The starting design is a 76-residue, three-helix minibinder modelled against Peptidase E from Flavobacterium. All structures and changes in binding described here are predictions, not measurements.

Target sequence: MKQMVKFIFLISMVFGLSGAGAHKFYVAVFQMDYVADKNVIQMTSRVFIDDLENAFKEEYKKKFYLGTSKELPEAKKYIEAYFLENIEVDINGKPTTIKYLGREVEEDVLVCYYTIPTPNTIELLEIKNTTLFGTYEEQENMMHININNNKKSLLLTFNNPKGLLKY

Starting binder sequence: MEDLKEELKEIFSAILEYFARRLKEAVKKGEITEEEAKRALKGLKQFFHFILRDLIPDEAEKEKFEKLEEEEEEEQ

This is the structural model for those sequences.
Amino acid sequence: MKQMVKFIFLISMVFGLSGAGAHKFYVAVFQMDYVADKNVIQMTSRVFIDDLENAFKEEYKKKFYLGTSKELPEAKKYIEAYFLENIEVDINGKPTTIKYLGREVEEDVLVCYYTIPTPNTIELLEIKNTTLFGTYEEQENMMHININNNKKSLLLTFNNPKGLLKY
Amino acid sequence: MEDLKEELKEIFSAILEYFARRLKEAVKKGEITEEEAKRALKGLKQFFHFILRDLIPDEAEKEKFEKLEEEEEEEQ
Repeated sequence: MKQMVKFIFLISMVFGLSGAGAHKFYVAVFQMDYVADKNVIQMTSRVFIDDLENAFKEEYKKKFYLGTSKELPEAKKYIEAYFLENIEVDINGKPTTIKYLGREVEEDVLVCYYTIPTPNTIELLEIKNTTLFGTYEEQENMMHININNNKKSLLLTFNNPKGLLKY
Repeated sequence: MEDLKEELKEIFSAILEYFARRLKEAVKKGEITEEEAKRALKGLKQFFHFILRDLIPDEAEKEKFEKLEEEEEEEQ
């Protein structure tokens, strides 16, 4: 009960502070969870399908019919290439290789699954995420990062596309 | 844990309904377009999903990673 009241209050403040009028949300959500026994970060991306389709139309001059029964067979390689081009993760000062695993549709959102190999100890994490910045300048990429029970969030924007976290 | 997740989903649904009605009224008044209202609701729903996943571990997501990682090993 008290926890629900605090939660409702927080949400109301967020949307009350955003104003009452023509508010547009260009947002994607990224979750990163470190799995120490596997030496891997498990990552998901949640991006609006129509936003991604628009980005692909602009960059590749082609409609892929993403998330539909008519989705082009080559869509997988374009989705993989797009996210791997727009997301960079460095651990302890060294670049990593992001591995695409697959995707699914969750309502109007495309959910992609990735793994990122890690060293035994994560001391420094740098993330650059430019997803959709070339298409929507007001795009915001919300990162939620859980490493060793330490939960941190980054808000990445066109003017501030990088974040640095120490552990 | 399941009771808290269900309670949060009900709260989010009520908030979404409230804002949907307010946005519909704003469209009728000509303060925003219908496309702007749809965009706002999409963003709010995405934000609620972000909050929910932050607060409550998602066992279905863990199982999905296990399945996808297993499928990749089999393809090797």

The binder lays its second and third helices across the target's strands. On helix 2, Gln46, Phe47 and Phe50 cover a patch that includes target Val27, Val29, Phe48 and Met142, while Arg39 and Lys42 pair with target Asp51 and Asp50. On helix 3, Phe65 and Leu68 rest on target Leu101 and Tyr113, flanked by salt bridges. Helix 1 touches target Phe15.

Round 1 puts glutamate in place of binder Arg39 and aspartate in place of Glu66; predicted binding is diminished. Arg39 pairs with target Asp51, hydrogen-bonds to the Phe25 backbone and lies against Tyr26, whereas binder Glu66 only grazes target Lys38. The variant has no reliable pose, but an acid facing Asp51 is a plausible cause.

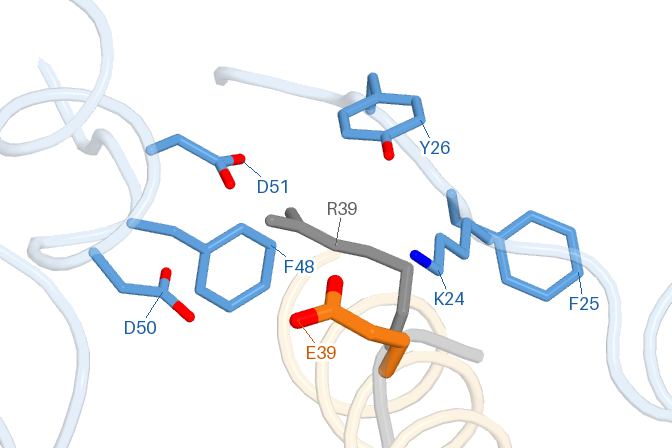
Glutamate in place of binder Arg39 near target Phe25, Tyr26 and Asp51, with the old side chain gray, the new one orange and target residues blue. In every panel, a dashed line is a polar contact in that particular model; only those that persist from model to model count as bonds in the text.

In round 2, a binder with glycine in place of Ala20 and glutamate in place of Lys28 is predicted to be comparable to the parent sequence. The pose shifts, but neither helix 1 position makes lasting contact with the target before or after. The starting design remains the parent.

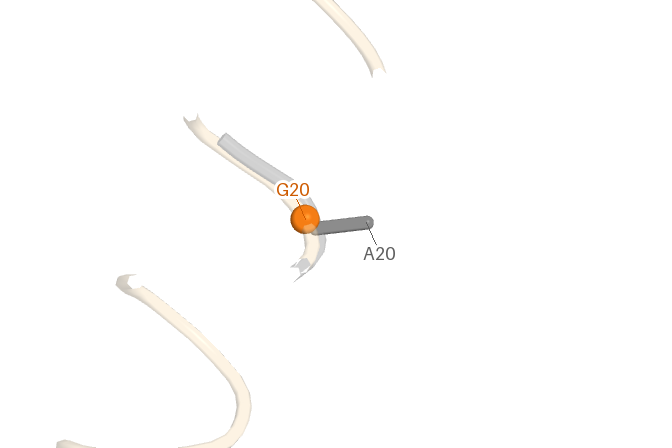
Glycine in place of binder Ala20, with no target residue near enough to draw.

For round 3, with histidine in place of binder Glu61 and alanine in place of both Leu68 and Gln76, the computed change in binding is a decrease. No dependable pose emerges. Histidine cannot reproduce Glu61's salt bridge to target Arg46, and alanine offers less surface to target Leu101 and Tyr113, so either could be responsible. Gln76 is peripheral.

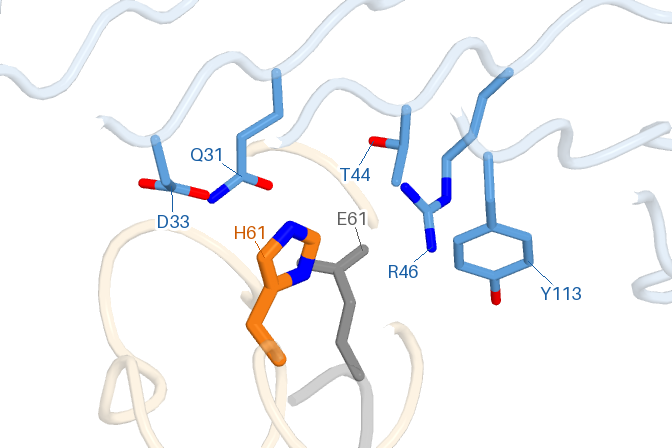
Histidine in place of binder Glu61, near target Thr44 and Arg46.

Against the parent sequence, round 4's tyrosine in place of binder Ile15 and leucine in place of Arg39 are predicted to bind worse. Ile15 has no stable target contact, while leucine gives up the charge that pairs with target Asp51. Without a reliable pose, that explanation remains an inference.

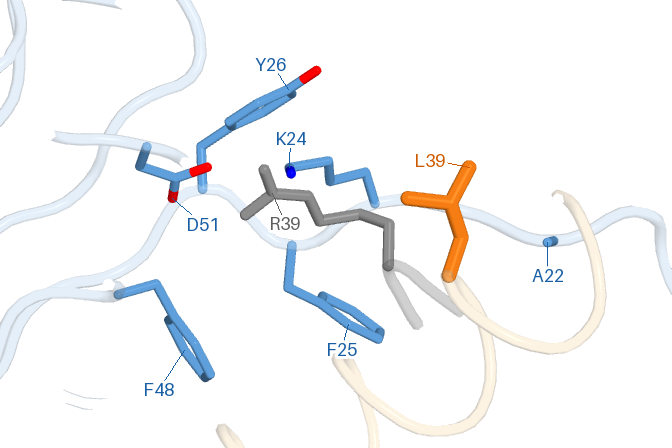
Leucine in place of binder Arg39, near target Phe25, Tyr26 and Asp51.

Round 5 has histidine in place of binder Gln46, isoleucine in place of Arg53 and glutamate in place of Leu55; modelled binding is diminished. Gln46 fits against target Val27, Val29 and Phe48 and hydrogen-bonds to the Arg46 backbone, where a rigid ring may fit poorly. Any relief of repulsion between binder Arg53 and target Arg46 does not rescue the variant, whose pose is uncertain.

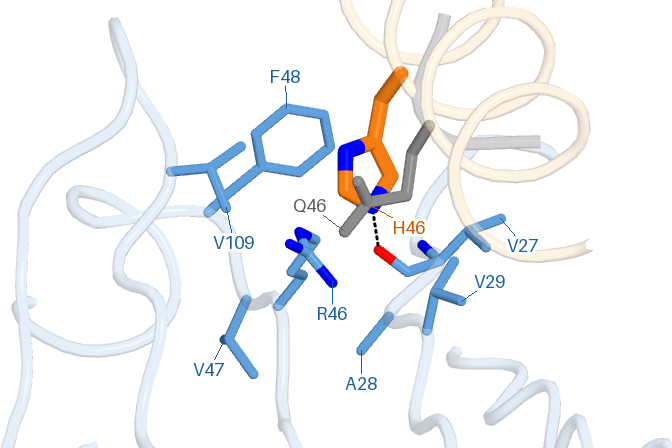
Histidine in place of binder Gln46, near target Val27, Val29, Arg46 and Phe48.

In round 6, a binder with alanine in place of Leu44, asparagine in place of Leu55 and glutamate in place of Leu68 is predicted to be weaker than the parent sequence. Ala44 loses contact with target Phe15, and Asn55 only brushes target Lys151. Glu68 still meets target Leu101 and Tyr113, but brings a charge to that largely nonpolar surface. A new hydrogen bond from binder Arg53 to target Gln31 apparently does not compensate.

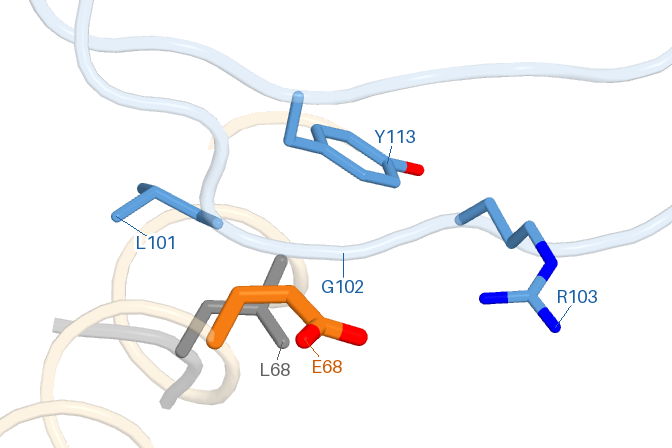
Glutamate in place of binder Leu68, beside target Leu101 and Tyr113.

For round 7, with valine in place of binder Phe12, alanine in place of Glu36 and aspartate in place of Gln46, the computed change is a large decrease. No trustworthy pose is found. Phe12 and Glu36 have little or no target contact, which casts suspicion on a short, charged aspartate facing target Val27, Val29 and Phe48. Losing Phe12 could also loosen the binder's fold.

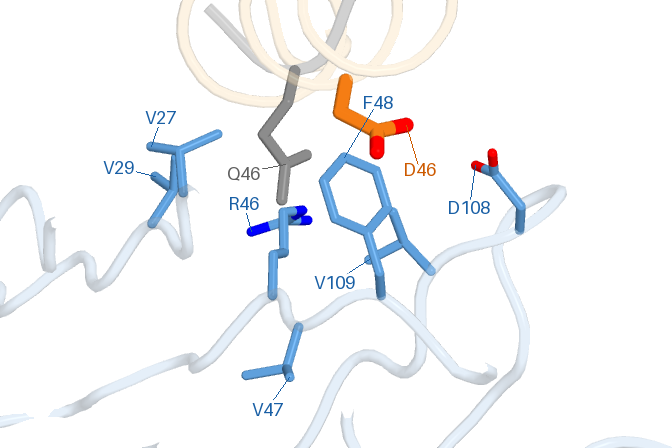
Aspartate in place of binder Gln46, laid onto the earlier design's pose near target Val27, Val29 and Phe48.

Against the parent sequence, round 8's arginine in place of binder Lys42 and serine in place of Gly43 are predicted to bind better. Arginine keeps lysine's contacts with target Phe48 and Asp50, and its broader charged group also reaches Asp51 and Asp108. Ser43 hydrogen-bonds to the target Phe25 backbone as binder Arg39 gives up that bond. Both replacements are carried forward.

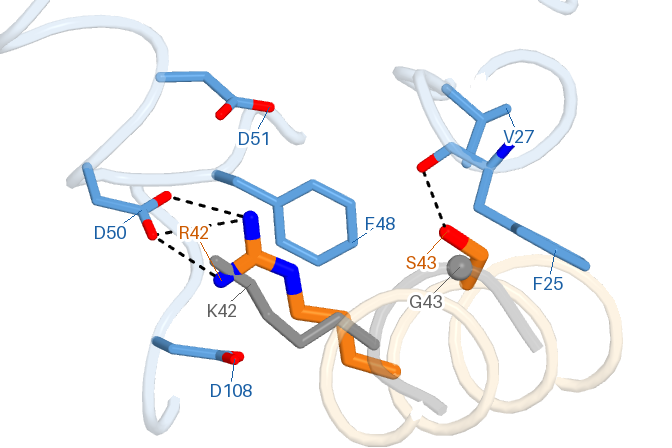
Arginine and serine in place of binder Lys42 and Gly43, near target Phe25, Asp50, Asp51 and Asp108.

Round 9 puts tryptophan in place of binder Phe19 and asparagine in place of Lys64; predicted binding is preserved. Trp19 gains contact with target Met13, and Asn64 trades a salt bridge to target Glu104 for hydrogen bonds to Glu104 and Tyr113. Binder Asp54 loses its hydrogen bond to target His144. Gains and losses may cancel, and the parent is retained.

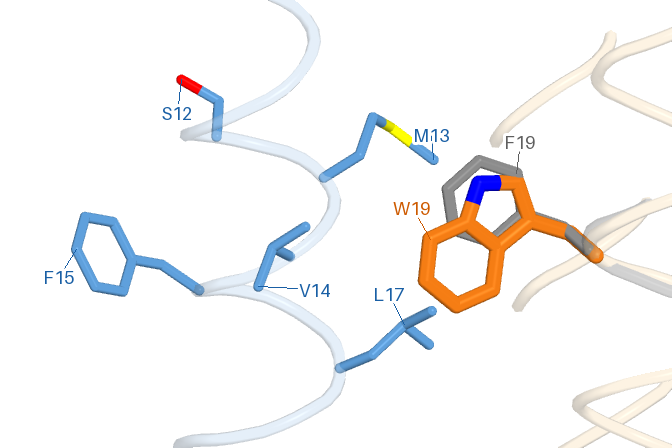
Tryptophan in place of binder Phe19, near target Ser12 and Met13.

In round 10, a binder with leucine in place of Gln46, glutamate in place of Ile51 and histidine in place of Asp54 is predicted to be stronger than the parent sequence. Leucine forgoes a backbone hydrogen bond but plausibly suits the nonpolar surfaces of target Val29 and Phe48. Glu51 gains a hydrogen bond to target His144 while position 54 loses one, and His54 lies against target His144 and Lys151. All three are kept, though their contributions cannot be separated.

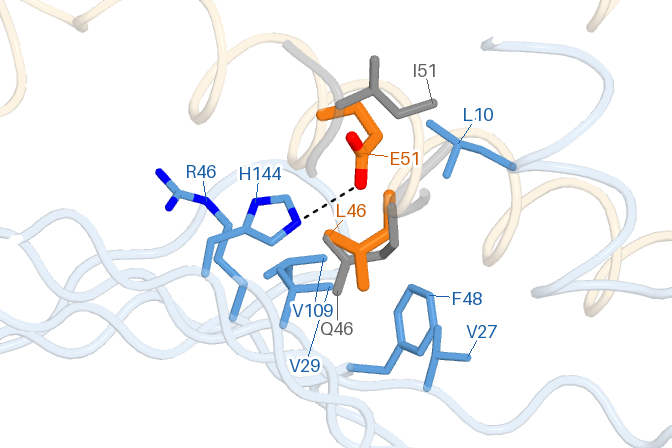
Leucine and glutamate in place of binder Gln46 and Ile51, near target Val29, Phe48 and His144.

For round 11, with methionine in place of binder Leu44 and leucine in place of Phe47, the computed change is an increase. Met44 keeps target Phe15 and Leu47 keeps Met142, but contacts with target Leu10, Ile11 and Val14 disappear, as does binder Arg53's salt bridge to target Asp33. The contacts do not explain the gain. This variant becomes the parent.

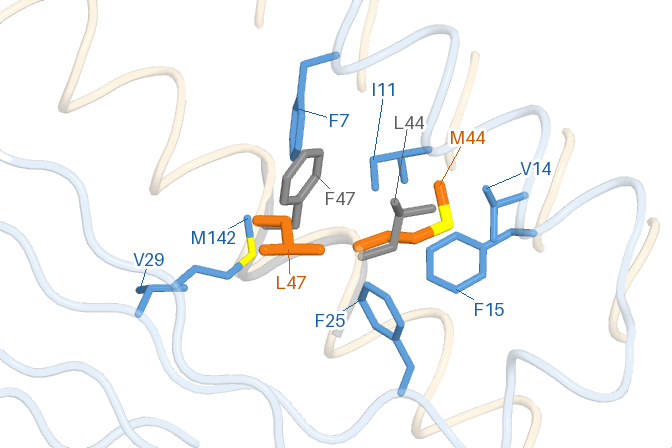
Methionine and leucine in place of binder Leu44 and Phe47, near target Ile11, Phe15 and Met142.

Against the parent sequence, round 12's isoleucine in place of binder Arg39 and valine in place of Leu47 are predicted to bind worse. Val47 retains target Met142 and adds Val27, but Ile39 keeps only Tyr26. Binder Arg42 switches to target Asp51, leaving Asp50 and Asp108, which suggests that both arginines are needed to cover this acidic cluster.

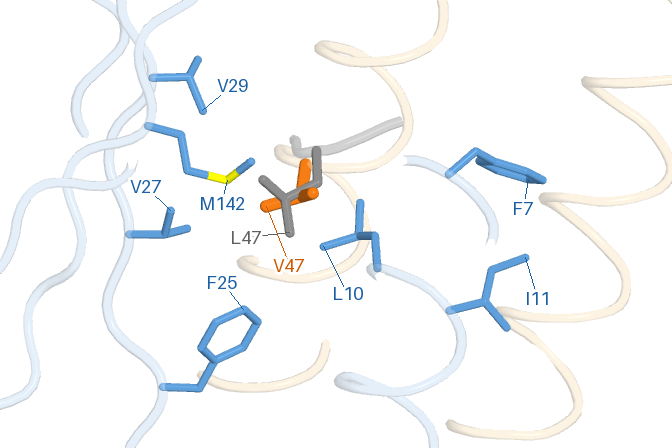
Valine in place of binder Leu47, near target Val27 and Met142.

Round 13 has valine in place of binder Arg39, asparagine in place of His54 and glutamine in place of Glu61; modelled binding is diminished. Position 39 again loses target Asp51, and binder Arg42 makes the same switch. Gln61 still touches target Thr44 but forms no salt bridge to Arg46. The lost charge pairs probably outweigh Asn54's new hydrogen bond to target His144.

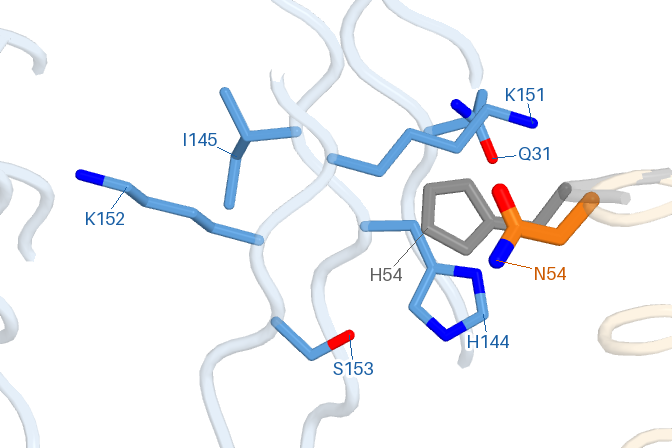
Asparagine in place of binder His54, near target His144 and Lys151.

In round 14, a binder with glutamate in place of Leu46 and isoleucine in place of Leu68 is predicted to be weaker than the parent sequence. Ile68 keeps the same partners, while Glu46 sets a charge against target Val29 and Phe48, probably at a cost in lost hydration. The pose shifts, and binder Ser43 loses its hydrogen bond to target Phe25.

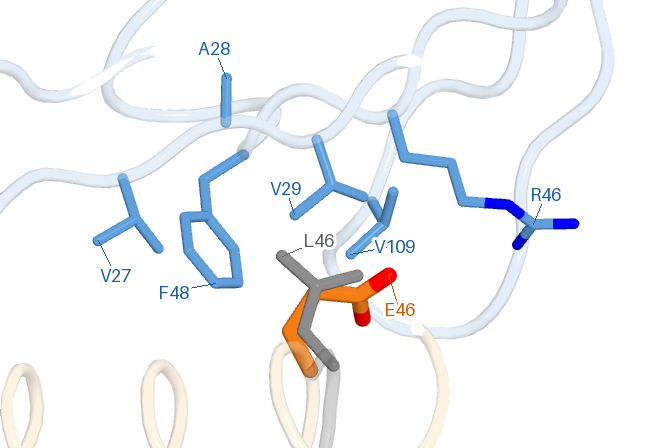
Glutamate in place of binder Leu46, near target Val29, Arg46 and Phe48.

For round 15, with glycine in place of binder Phe50, phenylalanine in place of Ile56 and arginine in place of Lys64, the computed change is an increase. Gly50 surrenders broad packing around target Val29 and His144, Phe56 makes no lasting contact, and Arg64 keeps lysine's partners. Removing the ring may let helix 2 settle differently: binder Leu47 gains target Val27, and His54 reaches target Ile145 and the Lys152 backbone, although Glu51's hydrogen bond is lost. All three replacements are kept.

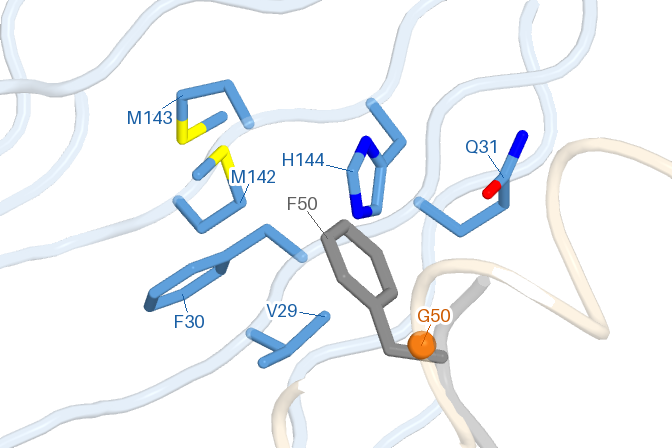
Glycine in place of binder Phe50, near target Val29, Met142 and His144.

The best design combines rounds 8, 10, 11 and 15. It has a confidently modelled interface and is predicted to bind far better than the start.

Final binder sequence: MEDLKEELKEIFSAILEYFARRLKEAVKKGEITEEEAKRALRSMKLLFHGELRHLFPDEAEKERFEKLEEEEEEEQ

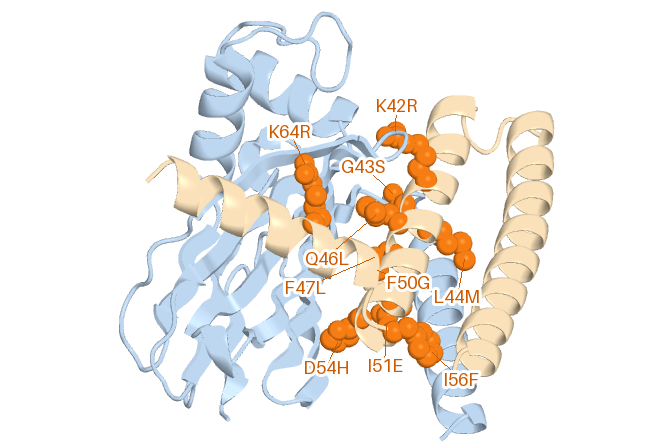
The final complex, with the target pale blue, the binder pale orange and side chains that differ from the start as orange spheres.

Although every round combines replacements, the predictions favor a consistent pattern. On helix 2, they favor arginines at 39 and 42 facing target Asp50, Asp51 and Asp108, and serine at 43 bonding to the target Phe25 backbone. Leucines at 46 and 47 suit the patch around target Val27 and Val29, histidine at 54 fits beside target His144, and position 50 need not be bulky.

On helix 3, the favored designs keep Phe65 and Leu68 on target Leu101 and Tyr113, with Glu61 opposite target Arg46 and a basic residue at 64 opposite target Glu104. Binder Glu69 and Glu72 pair with target Lys38 and Lys99, though they and Phe65 are never varied. The predictions argue against removing the charge at binder position 39 or 61, placing an acid at 46, or replacing Leu68 with a small, charged or β-branched residue.